Interviewer: What surface does this 71-residue minibinder cover on its target, the ribosomal-protein-alanine N-acetyltransferase from Thalassovita?

Designer: It covers a helix, nearby loops and several strands, where charged side chains lie beside hydrophobic ones. The binder's second and third helices make the contacts. All structures and binding outcomes here are computed estimates, untested by experiment.

Interviewer: The target sequence is: MTDEELARIHRAAFSAQRPWTASEFQSLQQSPHVFLVCSDHAFALGRVIAGEAELLTLATEPVFQGQGQGRSVLEQYHATARTRGAETSFLDVAENNLAALHLYRTAGYDQTAKRPGYYRQPDGSTVAALLLARSLISGWSKSTPES

The starting binder is: QEIDAEEIMEKIRNAKSVIEALLFRREYESAFREELDEGDVTSEDFQEYLKNRALFDDAILERAAELKKRR

Structure prediction before any mutation:
């Protein structure tokens, strides 16, 4: 997936906020701590440093939203973050992004803080960012006792 | 609002946790993205930004090591 494709998907998925540009995606990926996971119609950009994984953004093409694509790339992000030595994962999400909040909370994330006035909307208003986090090692899922 | 890289560096060096240090770095990155939106960013500004991001990575790793030594 090219930087232009990342920017296109991000722009389509985040119509209420300033979309990230291809140059921003390119610059983030110049860091050795940053990694990209992709599916056919979704991606997640992560960063692992000092045992902490940071989900920088996750986007699914709008026509494919609601079909588990976001969950799938989120799971790939967790697996890659674990491989890179992360013991926890954290992220910021706009308090009014109800779909993303549902995705993260059902994936085991809990709110740890709130940052008022963090996101500026196109109309000049602001919304809070919720800091969510989860363990990547204590949330180990045992398969059901049987197949 | 303008974000001073030296101010962010000082906050990272004094962070109470690794996550707090990472959030200070995100603050710097978010401010730079606002400058990109305003169209006032030169190629030299962008290179300075990349350099500062790398310096913040080093500071975060150093602070993380200090925090482990305290407990």
């Amino acid at each position: 997936m090219t930087d232009e494709e990342l920017a296109r998907i991000h722009r389509a998925a985040f119509s209420a906020q300033r979309p990230w540009t291809a140059s921003e995606f390119q610059s983030l990926q110049q860091s050795p701590h940053v990694f990209l996971v992709c599916s056919d119609h979704a991606f997640a950009l992560g960063r692992v440093i000092a045992g902490e994984a940071e989900l920088l953004t996750l986007a699914t093409e709008p026509v494919f939203q609601g079909q588990g694509q976001g969950r799938s790339v989120l799971e790939q992000y967790h697996a890659t973050a674990r491989t890179r030595g992360a013991e926890t994962s954290f992220l910021d999400v706009a308090e009014n992004n109800l779909a993303a909040l549902h995705l993260y909370r059902t994936a085991g994330y809990d709110q740890t803080a709130k940052r008022p006035g963090y996101y500026r909307q196109p109309d000049g208003s602001t919304v809070a960012a919720l800091l969510l986090a989860r363990s990547l090692i204590s949330g180990w899922s045992k398969s059901t006792p049987e197949s | 609002q303008e974000i001073d890289a030296e101010e962010i560096m000082e906050k990272i060096r004094n962070a109470k946790s690794v996550i707090e240090a990472l959030l200070f770095r995100r603050e710097y990155e978010s401010a730079f993205r606002e400058e990109l939106d305003e169209g006032d960013v030169t190629s030299e500004d962008f290179q300075e930004y990349l350099k500062n991001r790398a310096l913040f990575d080093d500071a975060i790793l150093e602070r993380a090591a200090e925090l482990k030594k305290r407990r």

Each mutant is built on the best design so far, the incumbent, and compared with it. Does the replacement S30H bring about stronger predicted binding?

Designer: Yes, stronger binding is predicted. Ser30, on the binder's second helix, only grazes target Tyr118. Histidine hydrogen-bonds to that residue's backbone and packs against both Tyr118 and Tyr119, so its longer, polar ring appears to bridge a gap that serine leaves open. This mutant becomes the incumbent.

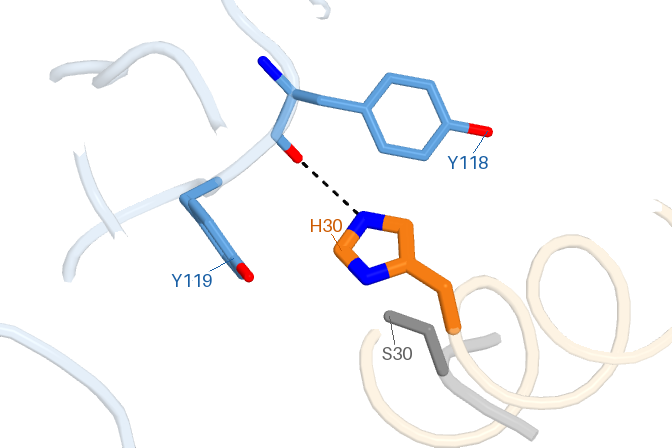
S30H beside target Tyr118 and Tyr119, with the old side chain gray, the new one orange and target residues blue. Only one of the repeated predictions is pictured each time, with dashes for its possible hydrogen bonds; the discussion ignores those that don't recur across predictions.

Interviewer: What does E29G+L50M do to the modelled strength of the complex?

Designer: It weakens it greatly. In the incumbent, Glu29 on the second helix forms a salt bridge with target Arg47, and Leu50 on the third rests against target Ser27. The mutant has no reliable bound arrangement to inspect. Glycine gives up the charge and tends to destabilize helices, but methionine may contribute too.

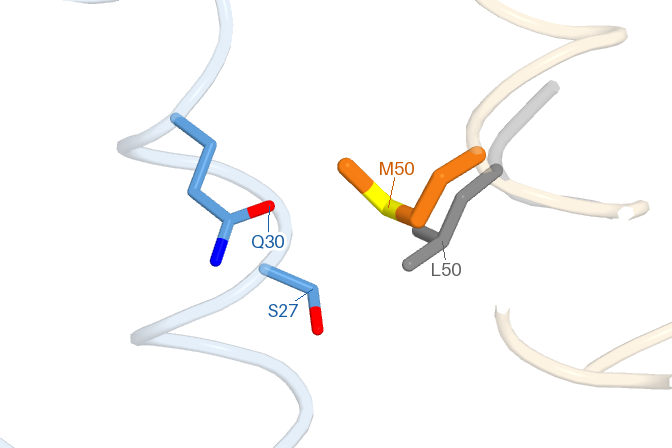
L50M with target Ser27 and Gln30.

Interviewer: Is R25K+L50F predicted to bind less well than the incumbent?

Designer: Yes, much weaker binding is predicted. On the second helix, Lys25 loses arginine's salt bridge to target Glu54 while staying close to the like-charged target Arg47. Phe50 still meets target Ser27, but binder Phe46 no longer does. Either the lost bridge or the added bulk could be responsible.

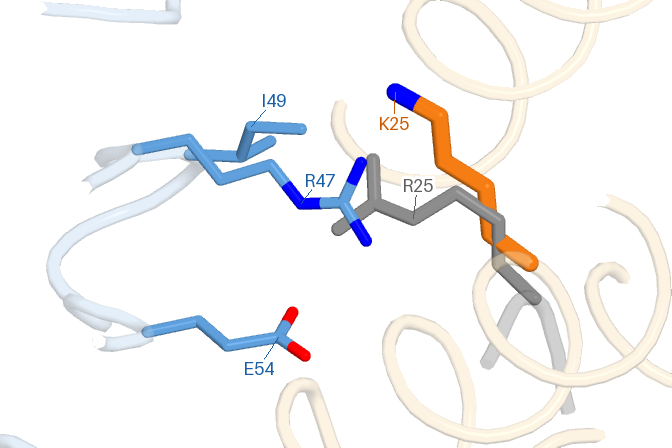
R25K with target Arg47, Ile49 and Glu54.

Interviewer: Is the interaction likely to be reinforced by R26H+R53K?

Designer: No, it is likely to be badly undermined. Arg26, on the second helix, forms salt bridges with target Glu54 and Asp92, whereas the mostly neutral histidine offers only hydrogen bonds. On the third helix, Lys53 loses arginine's hydrogen bond to the backbone of target Ser27 and its packing on Leu28. Binder Arg33 and Leu36 also lose contacts with target Glu24. The damage can't be divided between the two replacements.

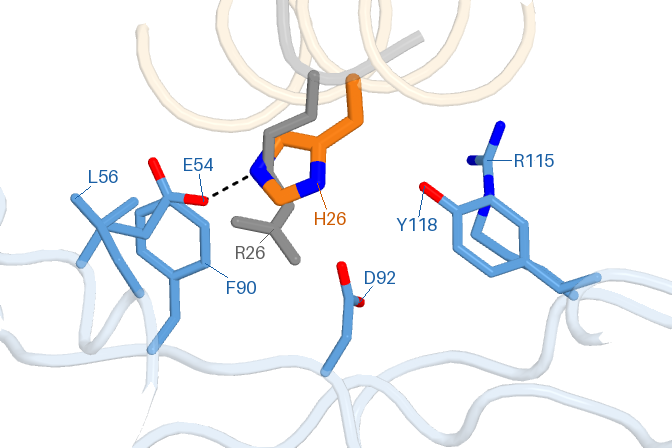
R26H with target residues including Glu54, Phe90 and Asp92.

Interviewer: Does R25L+D57I lead to stronger computed binding?

Designer: Yes, the computed binding is stronger. Leu25 gives up the bridge to target Glu54 but removes a positive charge beside target Arg47, which it only brushes. On the third helix, Ile57 packs against target His33 and Ile49 as aspartate does, and a hydrocarbon plausibly suits that spot better. Either could supply the gain, and both carry forward.

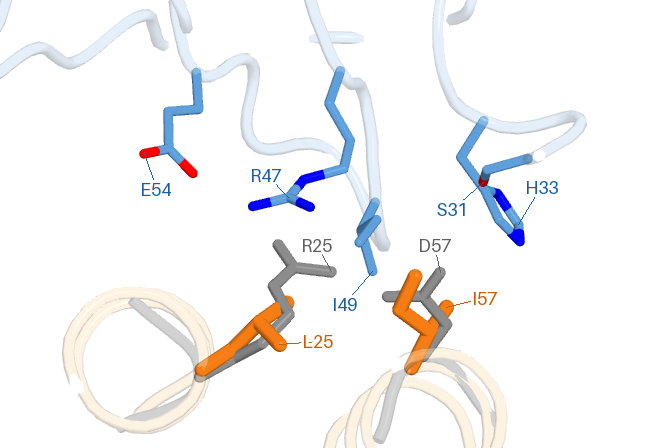
R25L+D57I with target residues including His33, Arg47 and Ile49.

Interviewer: What is E27S+E29Q predicted to do to the complex?

Designer: To weaken it substantially. Binder position 27, on the second helix, only skims target Arg115 with either side chain. Gln29 keeps roughly glutamate's shape, but turns the salt bridge with target Arg47 into a neutral hydrogen bond. That suggests the charge matters, although the mutant removes two acids at once.

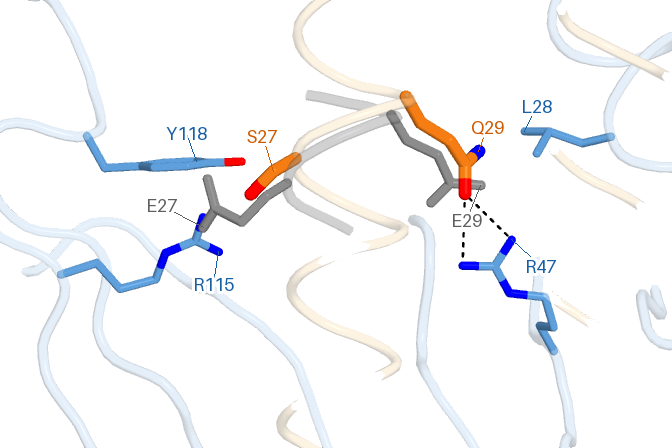
E27S+E29Q with target Leu28, Arg47, Arg115 and Tyr118.

Interviewer: Is L22A+E29Y expected to bind less well than the incumbent?

Designer: Yes, far weaker binding is expected. Leu22, on the second helix, packs against target Ile49, Glu52 and Phe90, and the small alanine reaches only Phe90. Tyr29 packs on target Trp20 and hydrogen-bonds to Glu24, leaving the Arg47 bridge behind. Its new contacts apparently can't cover the combined losses.

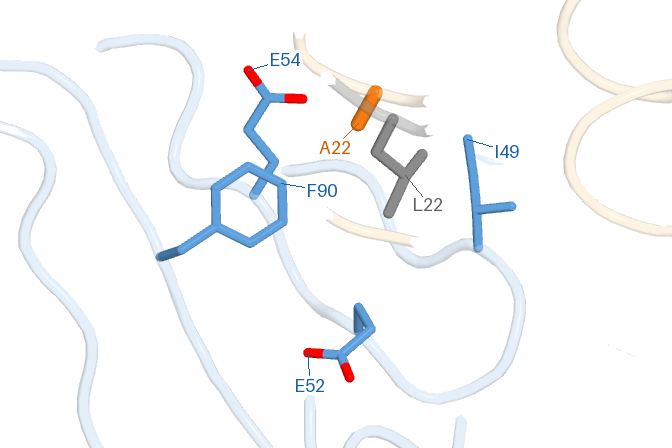
L22A with target Ile49, Glu52, Glu54 and Phe90.

Interviewer: Is E29H alone likely to reinforce the interaction?

Designer: No, it likely undermines it severely. Histidine loses the bridge to target Arg47 and makes only glancing contact with target Glu24, even as binder Arg33 and Arg53 gain hydrogen bonds. This isolates position 29, and a need for an acid there fits the glycine, glutamine and tyrosine mutants too.

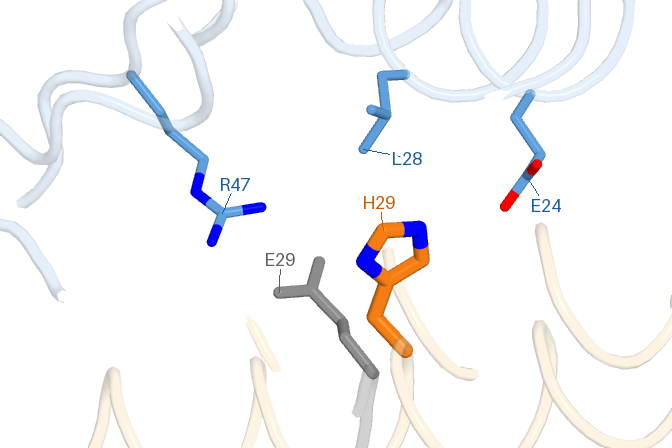
E29H with target Glu24, Leu28 and Arg47.

Interviewer: Does L25D give stronger binding in the model?

Designer: No, modelled binding weakens sharply. Asp25 gains a salt bridge with target Arg47, which leucine hardly reaches, but binder Glu29 loses its own. Binder Leu50 also loses its packing on target Ser27, and Arg53 its bond to that residue's backbone. I infer that the second acid competes for Arg47 and unsettles the surrounding contacts.

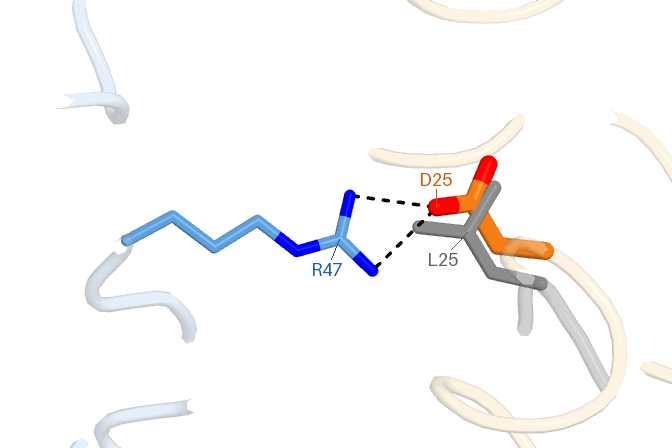
L25D with target Arg47.

Interviewer: What does R53F do to the predicted strength of the complex?

Designer: It weakens it greatly. Phenylalanine packs against target Arg47 but cannot donate arginine's hydrogen bond to the Ser27 backbone, and the Leu28 contact goes too. Further away, binder His30 loses its bond to target Tyr118. Together with the lysine mutant, this suggests that arginine's reach and hydrogen bonding help seat the binder.

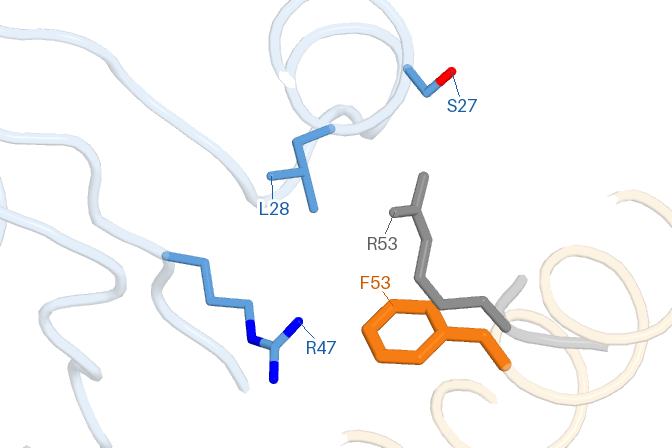
R53F with target Ser27, Leu28 and Arg47.

Interviewer: Is weaker binding predicted for L22I+L50D?

Designer: No, better binding is predicted. Ile22 keeps leucine's contacts with target Glu52 and Phe90, though not Ile49. Asp50 hydrogen-bonds to target Ser27, where leucine merely packs. Binder Arg53 adds a bond to that serine, and binder Phe46 gains packing on target Ser23 and Glu24. A polar partner plausibly suits the serine's hydroxyl, but neither replacement is tried alone. Both enter the incumbent.

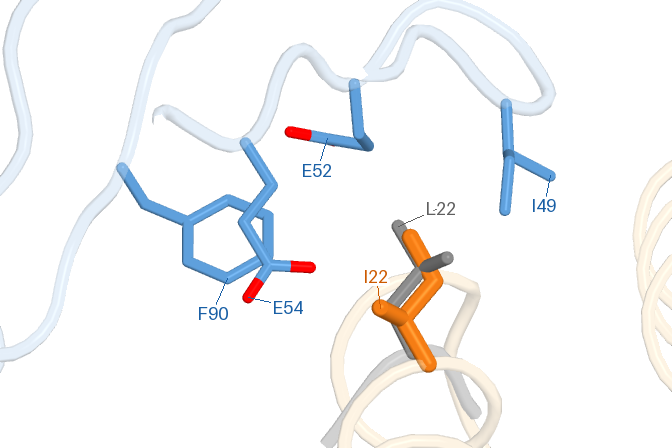
L22I with target Ile49, Glu52, Glu54 and Phe90.

Interviewer: Is L36V likely to reinforce the interaction?

Designer: No, it likely leaves it as is. Leu36, late in the second helix, lies against target Glu24. The shorter valine keeps that contact and adds target Arg18, so either hydrophobic side chain seems adequate. Leucine stays.

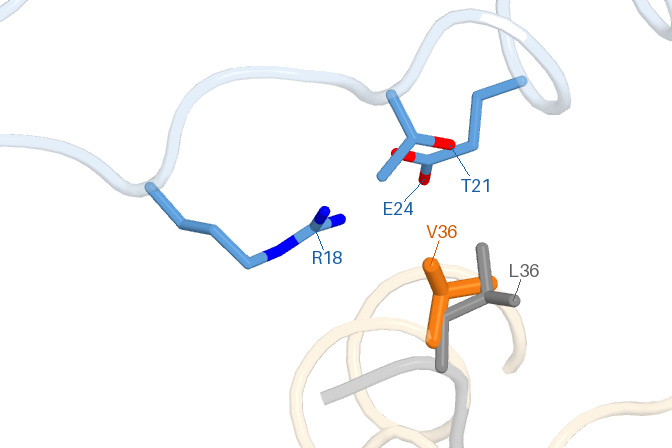
L36V with target Arg18, Thr21 and Glu24.

Interviewer: Does R26K bring about stronger predicted binding?

Designer: Yes, the prediction is for stronger binding. Lysine keeps both salt bridges, to target Glu54 and Asp92, and still sits near the like-charged Arg115. Its packing shifts from Glu54 and Asp92 to Glu54 and Phe90. The slimmer side chain may fit better while preserving the charge that histidine largely lacks, though the contact change is modest. Lys26 carries forward.

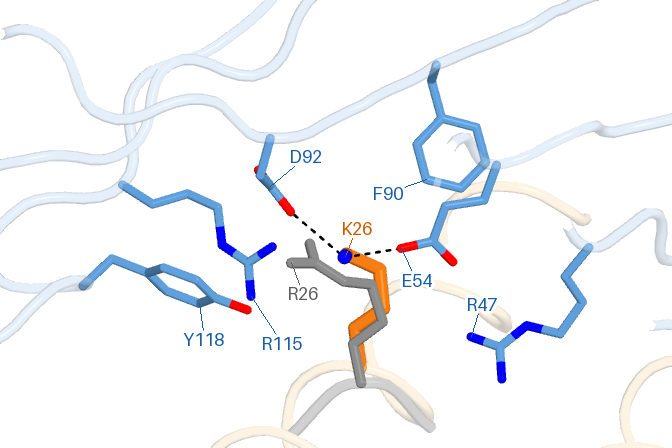
R26K with target residues including Glu54, Phe90, Asp92 and Arg115.

Interviewer: What does R33Y+F46L do to the computed strength of the complex?

Designer: It weakens it. Arg33, on the second helix, forms a salt bridge with target Glu24 and packs on Trp20, while tyrosine only rests against Glu24. Phe46, on the third, covers target Ser23, Glu24 and Ser27, while leucine makes no lasting contact. Both changes loosen the hold on the target's helix, so either may matter.

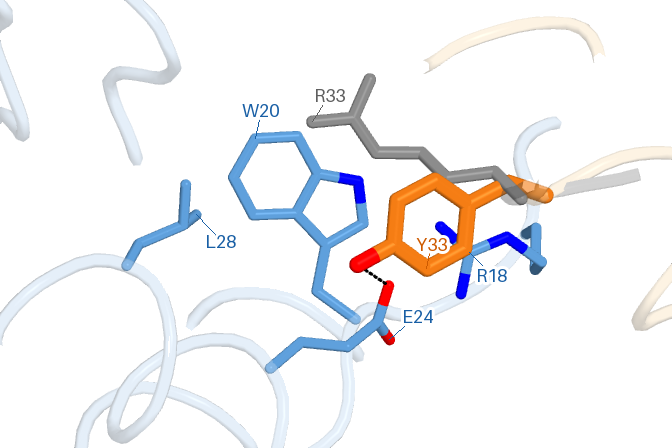
R33Y with target Arg18, Trp20, Glu24 and Leu28.

Interviewer: Would F46Y+F56M be expected to bind less well than the incumbent?

Designer: No, comparable binding is expected. Tyr46 keeps an aromatic ring against target Ser23 and Ser27, though it loses Glu24. Position 56, on the binder's third helix, has no consistent target contact as phenylalanine or methionine. Neither replacement is kept.

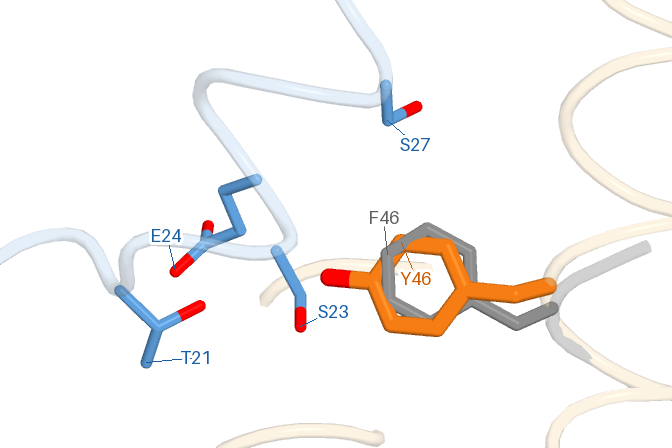
F46Y with target Thr21, Ser23, Glu24 and Ser27.

Interviewer: Is R71Q likely to strengthen the interaction?

Designer: No, it is likely unchanged. This is the binder's terminal residue, in a loop, and neither side chain has a stable contact with the target. Arginine stays.

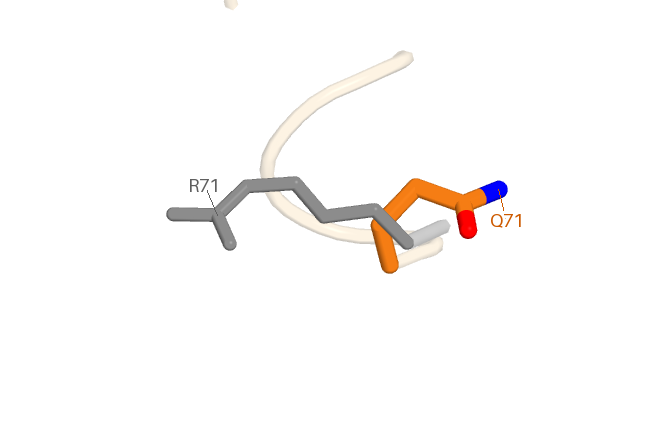
R71Q, with no target residue near enough to draw.

Interviewer: Does D37G+Y49V produce stronger modelled binding?

Designer: No, modelled binding matches the incumbent's. Asp37, on the second helix, packs against and forms a salt bridge with Arg18 in a target loop, which glycine only grazes. On the third helix, Val49 loses tyrosine's faint contact with target Ser27. Both contacts look dispensable, and the incumbent stands.

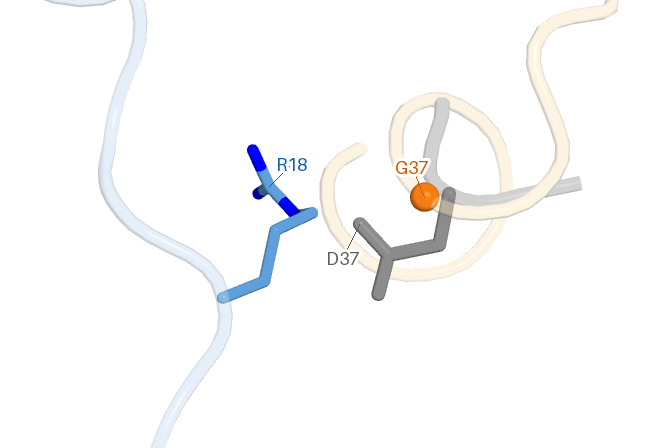
D37G from D37G+Y49V, with target Arg18.

Interviewer: What does D37G alone do to the predicted strength?

Designer: Nothing notable. The bridge to target Arg18 disappears again, while binder Arg33 gains a backbone hydrogen bond with that residue. This may compensate, or the bridge may simply be worth little, as exposed ones often are. Aspartate remains.

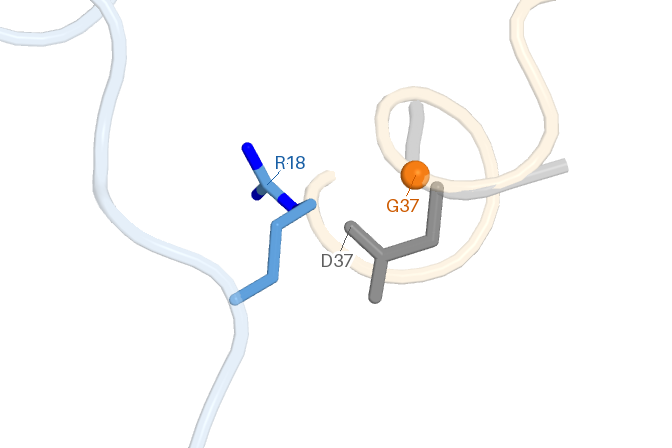
D37G alone, with target Arg18.

Interviewer: Is F46Y alone predicted to bind less well?

Designer: No, similar binding is predicted. Tyrosine packs against target Glu24 and Ser27, this time losing Ser23. The ring seems to do the work, and the added hydroxyl brings no evident benefit. Phenylalanine stays.

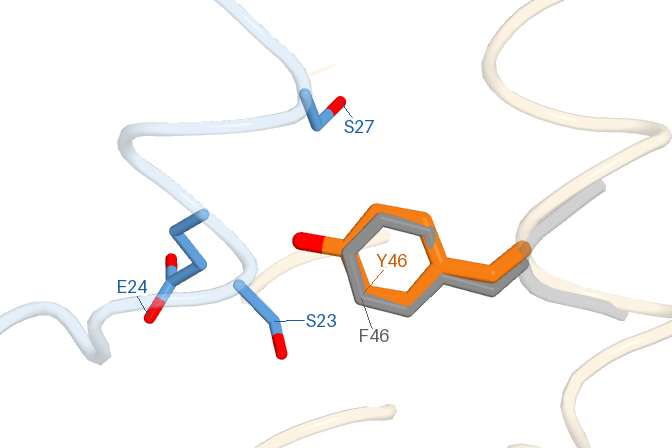
F46Y alone, with target Ser23, Glu24 and Ser27.

Interviewer: Which design comes out best overall?

Designer: The one carrying L22I+R25L+R26K+S30H+L50D+D57I. It is predicted to bind far better than the starting binder, with a confidently modelled interface.

Its sequence is: QEIDAEEIMEKIRNAKSVIEAILFLKEYEHAFREELDEGDVTSEDFQEYDKNRALFIDAILERAAELKKRR

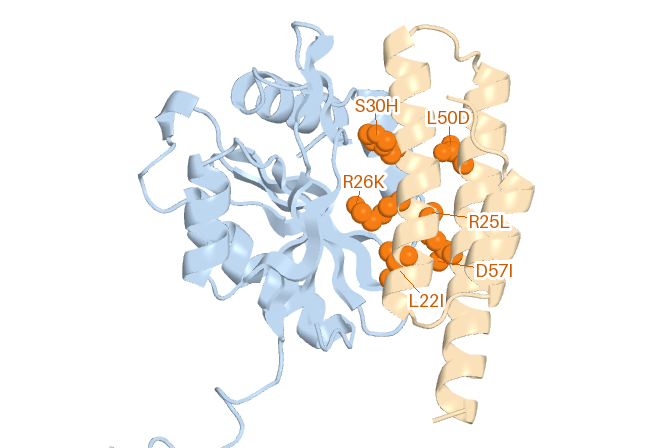
The final complex, with the target pale blue, the binder pale orange and side chains that differ from the start as orange spheres.

Interviewer: So what does this target want from a binder?

Designer: The predictions favor well-placed polar side chains among hydrophobic contacts. Single replacements give the firmest evidence: Glu29 paired with target Arg47, Lys26 with target Glu54 and Asp92, His30 against target Tyr118, and Arg53 bonded to target Ser27.

Paired replacements support, less certainly, hydrophobic Ile22 against target Phe90, neutral Leu25 near target Arg47, Ile57 on target His33 and Ile49, and Asp50 as a hydrogen-bond partner for target Ser27. They also favor keeping Arg33 and an aromatic ring at binder position 46 against the target's helix. Binder Val18, Ile60 and Leu61 add packing around target Ile49 and Ala50, but are never varied. Binder positions 36, 37, 49, 56 and 71 tolerate the changes tried.

The predictions argue against removing the acid at binder position 29, adding a rival acid at 25, or replacing Arg53 with phenylalanine. Alanine at 22, histidine at 26 and methionine or phenylalanine at 50 are suspect, though each appears only in a pair. A new salt bridge deserves caution when it comes at the expense of an existing one.